Student: How can a binder suit a site that mixes oily and aromatic side chains with charges of both signs, many of them on loops? The target is a bacterial DUF1343 domain-containing protein, and the binder is an 83-residue minibinder.

The target sequence is: MLHKLPLTGIDFLLKDEKLLYHLAKKRIGILTNQSALTRDYKPTAQALSERLRAALTCILTPEHGWSGFIPEGVKVSDGFDSQLGLPIFSLYGMRQKSLHEIDIDTLIIDLQDVGLRCYTYTATCAKVLEACAGSSLEIIVCDRPNPLGPKQKGPALDPHYRSFVGYLDVPFQHGQTIGELLSTYNQPLKLPLTVIPCQHDHKPYEYPWIPPSPNLPSWDSVLLYPALVFLEGTNISEGRGTSLPFTCLGAPGLDHQKLVDFINRMDGIHARPILFTPQSGDLRGKECQGAHLFITDLNKLDSFSSGLKILEFLKRNYSPFEWTEMLDNQRGYFIDYLLGTDSYRKQLEVEILPGSPLAIL

The starting binder is: SDDDNLTPEERRKKGRFSRKPVRRLLEFGGVPDDEDEAIEMIMEEPIIRDKINSLSPEARQNALDALREVVREHQEEVEEMRR

The two are predicted to dock like this:
């Protein structure tokens, strides 16, 4: 049975004849990636090109390596989409000031976020808004549903830990859409920003997940991401470089049966023991003992809380356990930036005391 | 890798650092094919720039060499995924 994708901001934009008439007079860039699709599985850039024709002048992407060639000696763009006949600009290859060198008066944003403060698309978009501050650039956000739904989990951002993995002043699992986040972020910037809303249906597994990243290939992976992303701040694998990214965890010499028994006491999640050898990253080529995770009851699943318990288990039961340091000559740890606070790591370094904020873990 | 065999004190002395934060930065934004341009991009992050710039000249050079190695590894991983 062929499913149609949920209606998103791009679908409503394409039906708004008054807005399309306005946009047809503009010079438009689209900030998107190849996973942003209309409800009929058409790439957003293609759908906009068909309706806006010459008004759409370029593609911007948070990713390097969009299809196409850059002619030798040309440094205006990072690529070229030969199908659409449009230049492509990568935002990592484009510093904030170089955005002003692109000849556009309107920017349309269409990106699928994943619902966590530490996912870099929201930071990228916030930096784009900052780069546009003081200009007359019109911004239109084609909103998309938050796949984690509206619940908020985890700490607020401590400004000391603001970084590329925690930029917006929101809870770790913020419960908002990218359109809502950017509308709030724009309040002090006062750019002419319009959000075209989406249906706010949180319906995991009811339609195909279109991965915004190769490491989030499935509904399981994005729903378990809040549980496993903290492992990036440790020497434990989160499944990168395997067929199970963000759906398994492990490390060399880990007692995986003990880990599995621990996880199987939690509601909404189930684990089986596995062996795997990552093909990339710090544990490349090393056999890891670990757990493959399954979601057994979506209504009982609390990935953030489960992730903290798993992290505590690993700290206490895996003797080689190490926190990832930020840099050699500092005492900072990457997990503090991922979480936006050092409170959780510090609590795990000492015994939990009665009345501690972490006692409810 | 040589970093796996070093104590934290030895890493500070060599100007080495954990690769995971840099890999995370490269993963979602891509990286220019030119290594010098990639290093400039990475160095625009304040938490990386400020740390590297606080190092002695010898340790700073070692840290920059380590960044080039991370960039090359990432570029190799991207090439393998395209195949």
């Amino acid at each position: 049975m062929l499913h149609k994708l949920p209606l998103t901001g791009i679908d409503f934009l394409l039906k708004d004849e008054k807005l399309l008439y306005h946009l047809a007079k503009k010079r438009i860039g689209i900030l998107t990636n190849q996973s942003a699709l209309t409800r009929d599985y058409k790439p957003t850039a293609q759908a906009l090109s068909e309706r806006l024709r010459a008004a759409l002048t370029c593609i911007l992407t948070p990713e390097h390596g969009w299809s196409g060639f850059i002619p030798e000696g040309v440094k205006v763009s990072d690529g070229f989409d030969s199908q659409l006949g449009l230049p492509i600009f990568s935002l990592y290859g484009m510093r904030q000031k170089s955005l002003h060198e692109i000849d556009i008066d309107t920017l349309i944003i269409d990106l699928q976020d994943v619902g966590l403060r530490c996912y870099t698309y929201t930071a990228t978009c916030a930096k784009v808004l900052e780069a546009c501050a003081g200009s007359s650039l019109e911004i239109i956000v084609c909103d998309r549903p938050n796949p984690l739904g509206p619940k908020q989990k985890g700490p607020a951002l401590d400004p000391h830990y603001r970084s590329f993995v925690g930029y917006l002043d929101v809870p770790f699992q913020h419960g908002q859409t990218i359109g809502e986040l950017l509308s709030t972020y724009n309040q002090p910037l006062k750019l002419p920003l319009t959000v075209i809303p989406c249906q706010h249906d949180h319906k995991p597994y009811e339609y195909p997940w279109i991965p915004p990243s190769p490491n989030l290939p499935s509904w399981d992976s994005v729903l378990l991401y809040p549980a496993l992303v903290f492992l990036e701040g440790t020497n434990i694998s989160e499944g990168r470089g395997t067929s199970l990214p963000f759906t398994c965890l492990g490390a060399p010499g880990l007692d995986h049966q003990k880990l599995v028994d621990f996880i199987n006491r939690m509601d909404g999640i189930h684990a089986r023991p596995i062996l795997f050898t990552p093909q990339s990253g710090d544990l490349r080529g090393k056999e890891c003992q670990g757990a493959h995770l399954f979601i057994t009851d979506l209504n009982k699943l609390d990935s953030f809380s489960s992730g903290l318990k798993i992290l505590e288990f690993l700290k206490r039961n895996y003797s080689p356990f190490e926190w990832t340091e930020m840099l050699d000559n500092q005492r900072g740890y990457f997990i503090d930036y991922l979480l936006g606070t050092d409170s959780y790591r510090k609590q795990l370094e000492v015994e939990i005391l009665p009345g501690s904020p972490l006692a409810i873990l | 890798s040589d970093d796996d065999n070093l104590t934290p004190e030895e890493r500070r002395k060599k100007g080495r650092f954990s690769r995971k934060p840099v890999r995370r930065l490269l993963e979602f934004g891509g990286v220019p094919d030119d290594e010098d341009e990639a290093i400039e991009m990475i160095m625009e992050e304040p938490i990386i720039r400020d740390k590297i710039n606080s190092l002695s000249p010898e340790a700073r050079q070692n840290a920059l060499d380590a960044l080039r190695e991370v960039v090359r590894e990432h570029q190799e991983e991207v090439e393998e995924m395209r195949r």

Tutor: It has to cover nonpolar surface while finding partners for the polar groups it buries. All structures and binding outcomes here are computational estimates, and none has been measured.

Student: What happens with Gly30→Tyr and Met41→Trp in the binder?

Tutor: Predicted binding is about the same, so the start remains the baseline. Loop residue Gly30 only grazes the target, whereas tyrosine reaches target Ser90. In helix 3, tryptophan keeps methionine's contact with target Tyr92 and adds a hydrogen bond to its backbone. The extra contacts bring no net gain.

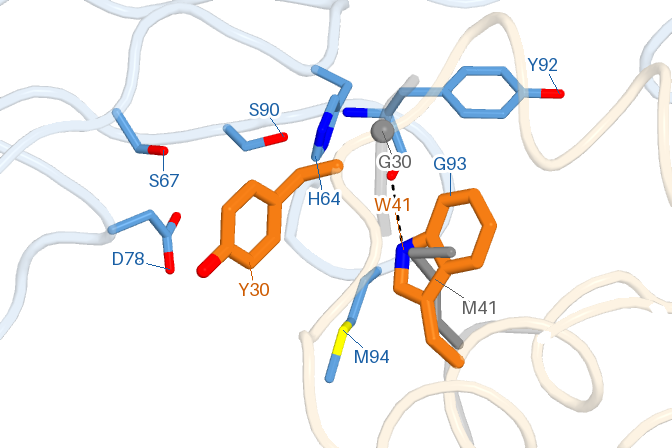
Gly30→Tyr and Met41→Trp near target Ser90 and Tyr92, with old side chains gray, new ones orange and target residues blue. Each close-up shows one of several predicted models, with close polar atoms joined by dashes; the text counts only contacts that most of the models share.

Student: What about Ser18→Asp with Phe28→Met?

Tutor: This variant is a better predicted binder and becomes the baseline. Loop residue Ser18 hardly meets the target, but aspartate rests against target Thr324 and hydrogen-bonds to the backbone of Glu325, despite their like charges. In helix 2, flexible methionine keeps phenylalanine's contact with target Thr120 and trades Tyr119 for Phe164. Either change could be responsible.

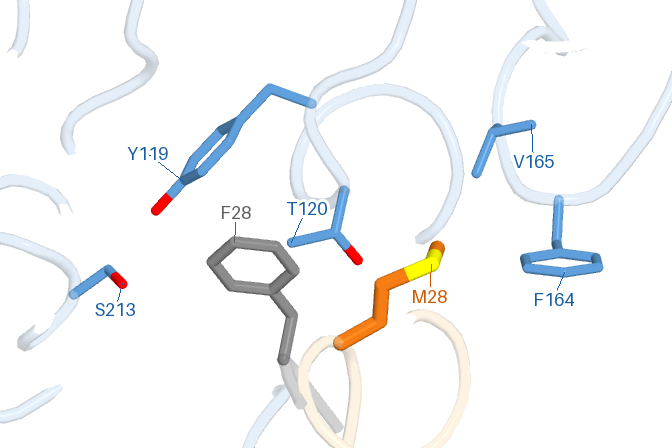
Phe28→Met beside target Tyr119, Thr120 and Phe164.

Student: And Arg16→Tyr?

Tutor: Predicted binding is stronger, and the change is carried forward. Arg16, in a loop, only brushes target Leu327, and tyrosine has no lasting contact. Elsewhere, binder Arg12 gains a salt bridge to target Glu325 and touches Asn329, while binder Val31 meets target Tyr92. The benefit may be indirect, through how the loop sits.

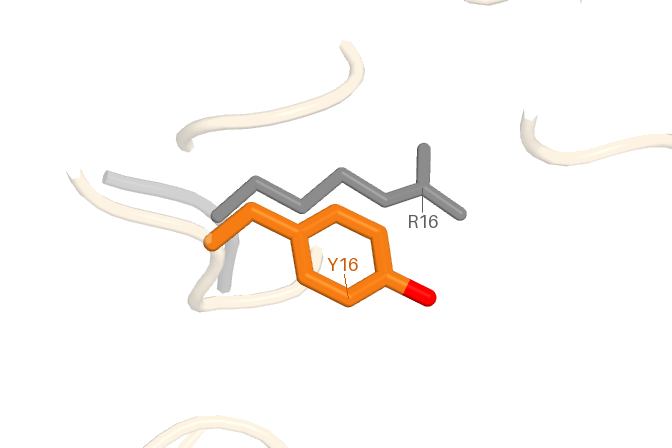
Arg16→Tyr, with no target residue near enough to be drawn.

Student: How do Arg24→Tyr and Glu45→Asp fare?

Tutor: They make a poorer predicted binder, so the baseline stays. Arg24, in helix 2, hydrogen-bonds to target Tyr225 and the Cys118 backbone, lies against Phe164, Val165 and Phe334, and pairs with Glu232. Tyrosine keeps the hydrogen bonds and adds target Leu338, but loses Phe164 and the salt bridge. At loop position 45, the shorter aspartate loses glutamate's salt bridge to target Lys127 and most of its contact with Phe164. The lost charge pairs plausibly matter, though the changes cannot be separated.

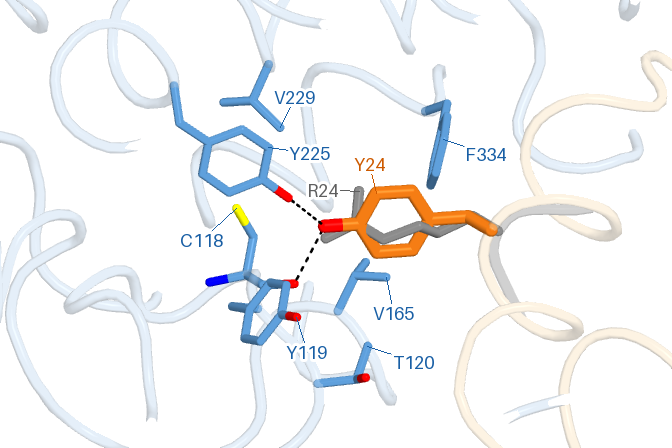
Arg24→Tyr among target Cys118, Val165, Tyr225 and Phe334.

Student: What does Glu27→Pro do?

Tutor: Predicted binding is far weaker, and the change is dropped. Glu27, in helix 2, forms a salt bridge with target Arg240. The variant cannot be placed reliably on the target, so its contacts are unknown. Proline removes the charge and lacks the backbone NH that a helix uses, and either could explain the loss.

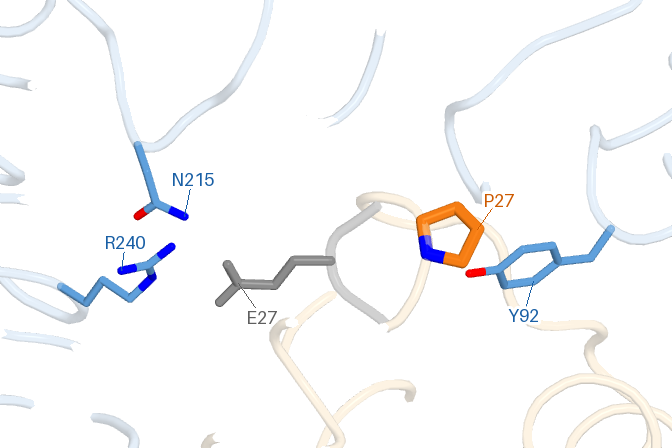
Glu27→Pro near target Asn215 and Arg240, with the variant overlaid on the baseline's pose.

Student: What of Lys51→Tyr together with Gln75→Lys?

Tutor: Predicted binding is stronger, making this the new baseline. In helix 4, Lys51 touches target Leu327 and Arg331 and pairs with Asp328. Tyrosine gives up the salt bridge but lies against all of them, and a neutral ring may suit Arg331 better than another positive charge. Binder Arg12 shifts from target Glu325 and Asn329 to Asp328 and Gln330. Position 75, in helix 5, makes no consistent contact either way, so tyrosine is the likelier contributor, though it is not isolated.

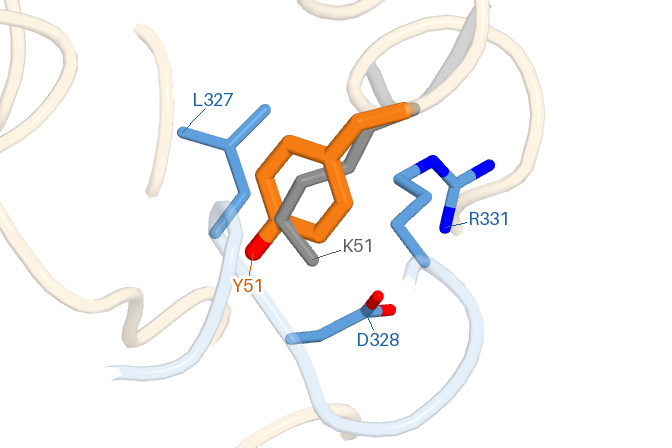
Lys51→Tyr beside target Leu327, Asp328 and Arg331.

Student: And Gly29→Glu with Met43→Leu?

Tutor: Predicted binding is essentially unchanged, and neither is kept. Loop residue Gly29 skims target Pro62 and Tyr92, while glutamate forms a salt bridge with Arg95. Binder Glu44 meanwhile stops lying against Arg95 and meets target Tyr92 and Gln96, so this may be an exchange of partners. Position 43, in helix 3, has no regular target contact with either side chain.

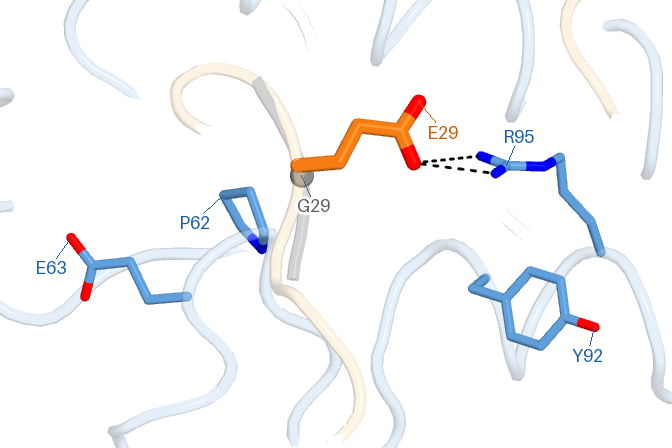
Gly29→Glu near target Pro62, Tyr92 and Arg95.

Student: Suppose the changes are Gly29→Phe and Ile47→Gly?

Tutor: That gives a poorer predicted binder, and the baseline stands. Phenylalanine makes fuller contact with target Tyr92 than glycine does. However, Ile47 in helix 4 nestles against target Met326 and Tyr337, and glycine loses both. Uncovering that nonpolar patch and loosening the helix could explain the result, although phenylalanine may share the blame.

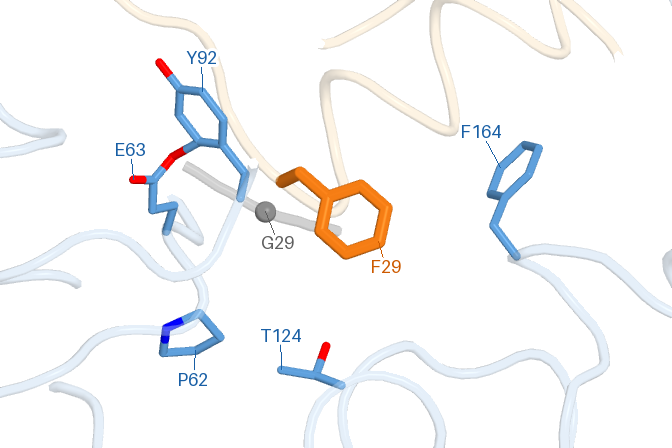
Gly29→Phe near target Pro62, Tyr92 and Phe164.

Student: What about Asn5→Gly with Gly29→Glu?

Tutor: The variant is a comparable predicted binder and is not adopted. Loop position 5 has no persistent target contact before or after. Glu29 again reaches target Arg95, and binder Glu44 again shifts toward target Tyr92 and Gln96.

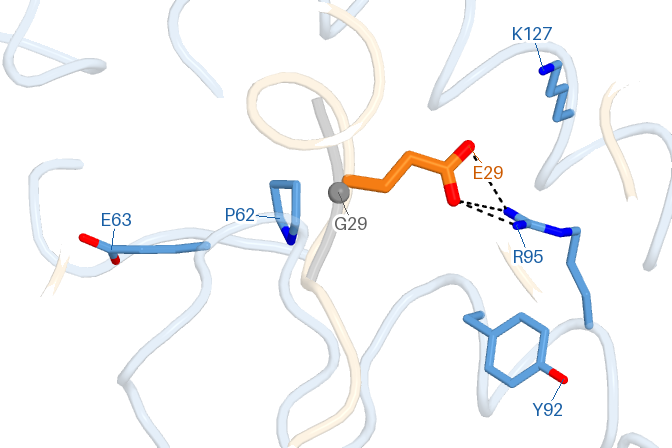
Gly29→Glu with target Tyr92, Arg95 and Lys127.

Student: How about Asp18→Glu and Pro21→Lys?

Tutor: Predicted binding is much weaker, so both are discarded. Binder Asp18 hydrogen-bonds to the backbones of target Glu325 and Leu327, and Pro21, in helix 2, sits against target Met326 and Phe334. No trustworthy arrangement emerges for the variant. A longer acid might misalign the hydrogen bonds, and lysine would bring charge to an oily patch, but both are inferences.

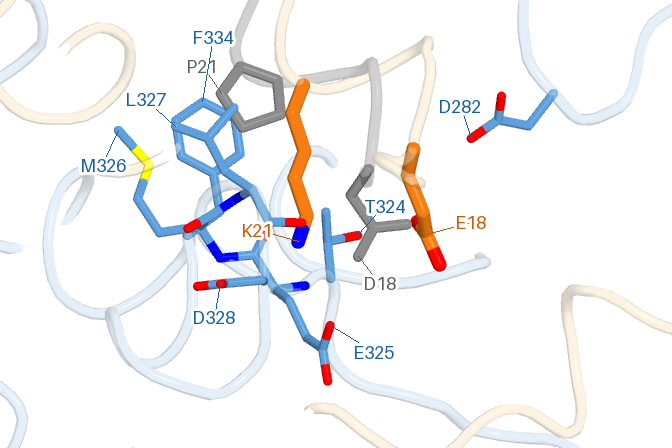
Pro21→Lys and Asp18→Glu near target Glu325, Met326, Leu327 and Phe334, with the variant overlaid on the baseline's pose.

Student: What follows from Lys20→Val and Glu77→Asp?

Tutor: The result is a far poorer predicted binder, leaving the baseline in place. From helix 2, Lys20 donates hydrogen bonds to the backbones of target Glu232 and Thr234. Valine is short and nonpolar, and retains only the contact with target Thr324. In helix 5, position 77 trades contact with target Ser280 for a salt bridge to Arg284. Binder Arg12 also loses target Gln330. I suspect the lysine's hydrogen bonds matter most, but the pairing leaves that open.

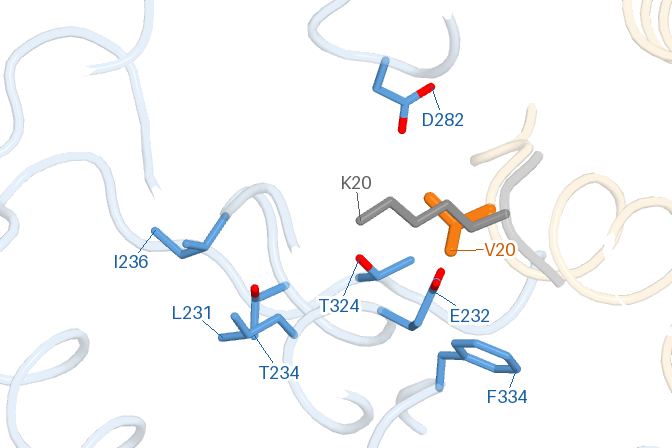
Lys20→Val near target Glu232, Thr234 and Thr324.

Student: And Pro21→Ile alone?

Tutor: Predicted binding is weaker, so proline stays. Isoleucine keeps target Met326 and Phe334 and adds Phe164 and Leu327. Yet binder Asp18 loses its hydrogen bond to the target's Glu325 backbone, and binder Arg12 loses target Gln330. Proline's compact, rigid ring may position the preceding stretch in a way that neither isoleucine nor lysine can.

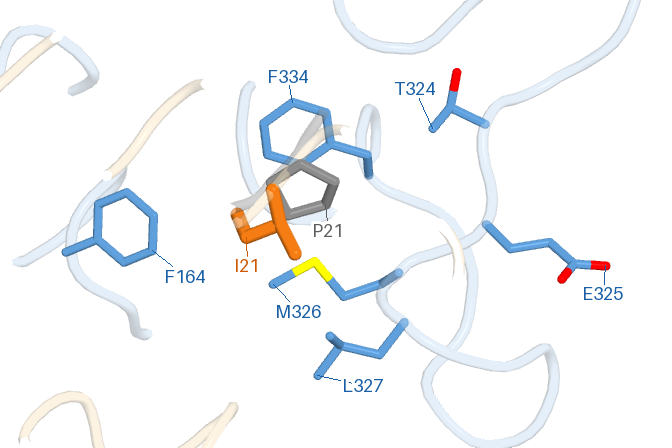
Pro21→Ile among target Phe164, Met326, Leu327 and Phe334.

Student: What do Pro8→Gln and Phe17→Leu do?

Tutor: They give a poorer predicted binder and are set aside. Position 8, in helix 1, still touches target Asn329, and loop position 17 still touches target Leu327. Binder Asp4 comes near the like-charged target Glu322, but the contacts do not clearly explain the drop.

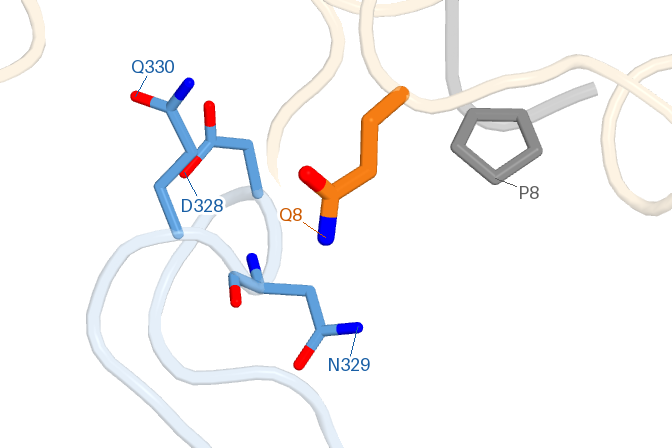
Pro8→Gln beside target Asp328, Asn329 and Gln330.

Student: What about Gly29→Glu by itself?

Tutor: Predicted binding stays about level, and the baseline is retained. The salt bridge to target Arg95 appears again, with the same shift of binder Glu44. Even in isolation, this added charge pair offers no clear advantage.

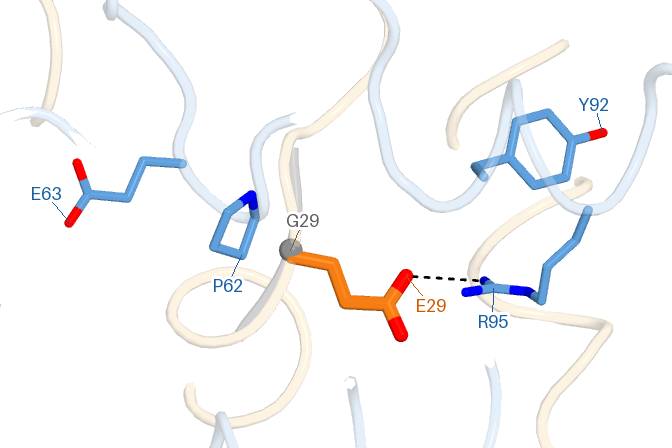
Gly29→Glu near target Glu63, Tyr92 and Arg95.

Student: Which design is best overall?

Tutor: The one carrying Ser18→Asp, Phe28→Met, Arg16→Tyr, Lys51→Tyr and Gln75→Lys. It is a far better predicted binder than the start, with a confidently modelled interface.

Its sequence is: SDDDNLTPEERRKKGYFDRKPVRRLLEMGGVPDDEDEAIEMIMEEPIIRDYINSLSPEARQNALDALREVVREHKEEVEEMRR

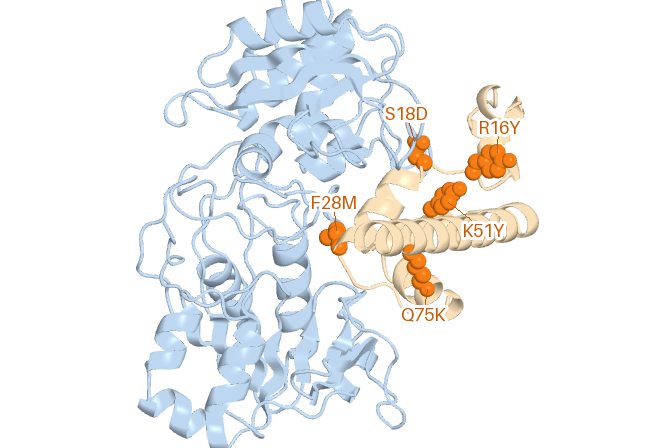
The whole final complex, with the target pale blue, the binder pale orange and side chains that differ from the start as orange spheres.

Student: So what does this target want from a binder?

Tutor: The predictions favor an interface centered on the binder's helix 2. That means a long hydrogen-bond donor at Lys20 for the target backbone, compact Pro21 against target Met326 and Phe334, positive Arg24 for target Glu232, and acidic Glu27 for target Arg240.

Around it, they favor binder Asp18 along the target's Glu325 backbone and Glu45 reaching target Lys127. Nonpolar cover comes from binder Met28 at target Phe164, Ile47 at target Met326 and Tyr337, and Tyr51 at target Leu327 and Arg331. Binder Tyr16 seems to help indirectly. Many of these preferences rest on paired changes and remain tentative.

The predictions argue against proline at binder position 27, replacing Pro21, and stripping away side chains that reach polar partners or cover oily patches. Added contacts around target Tyr92 and Arg95 bring no evident gain in predicted binding.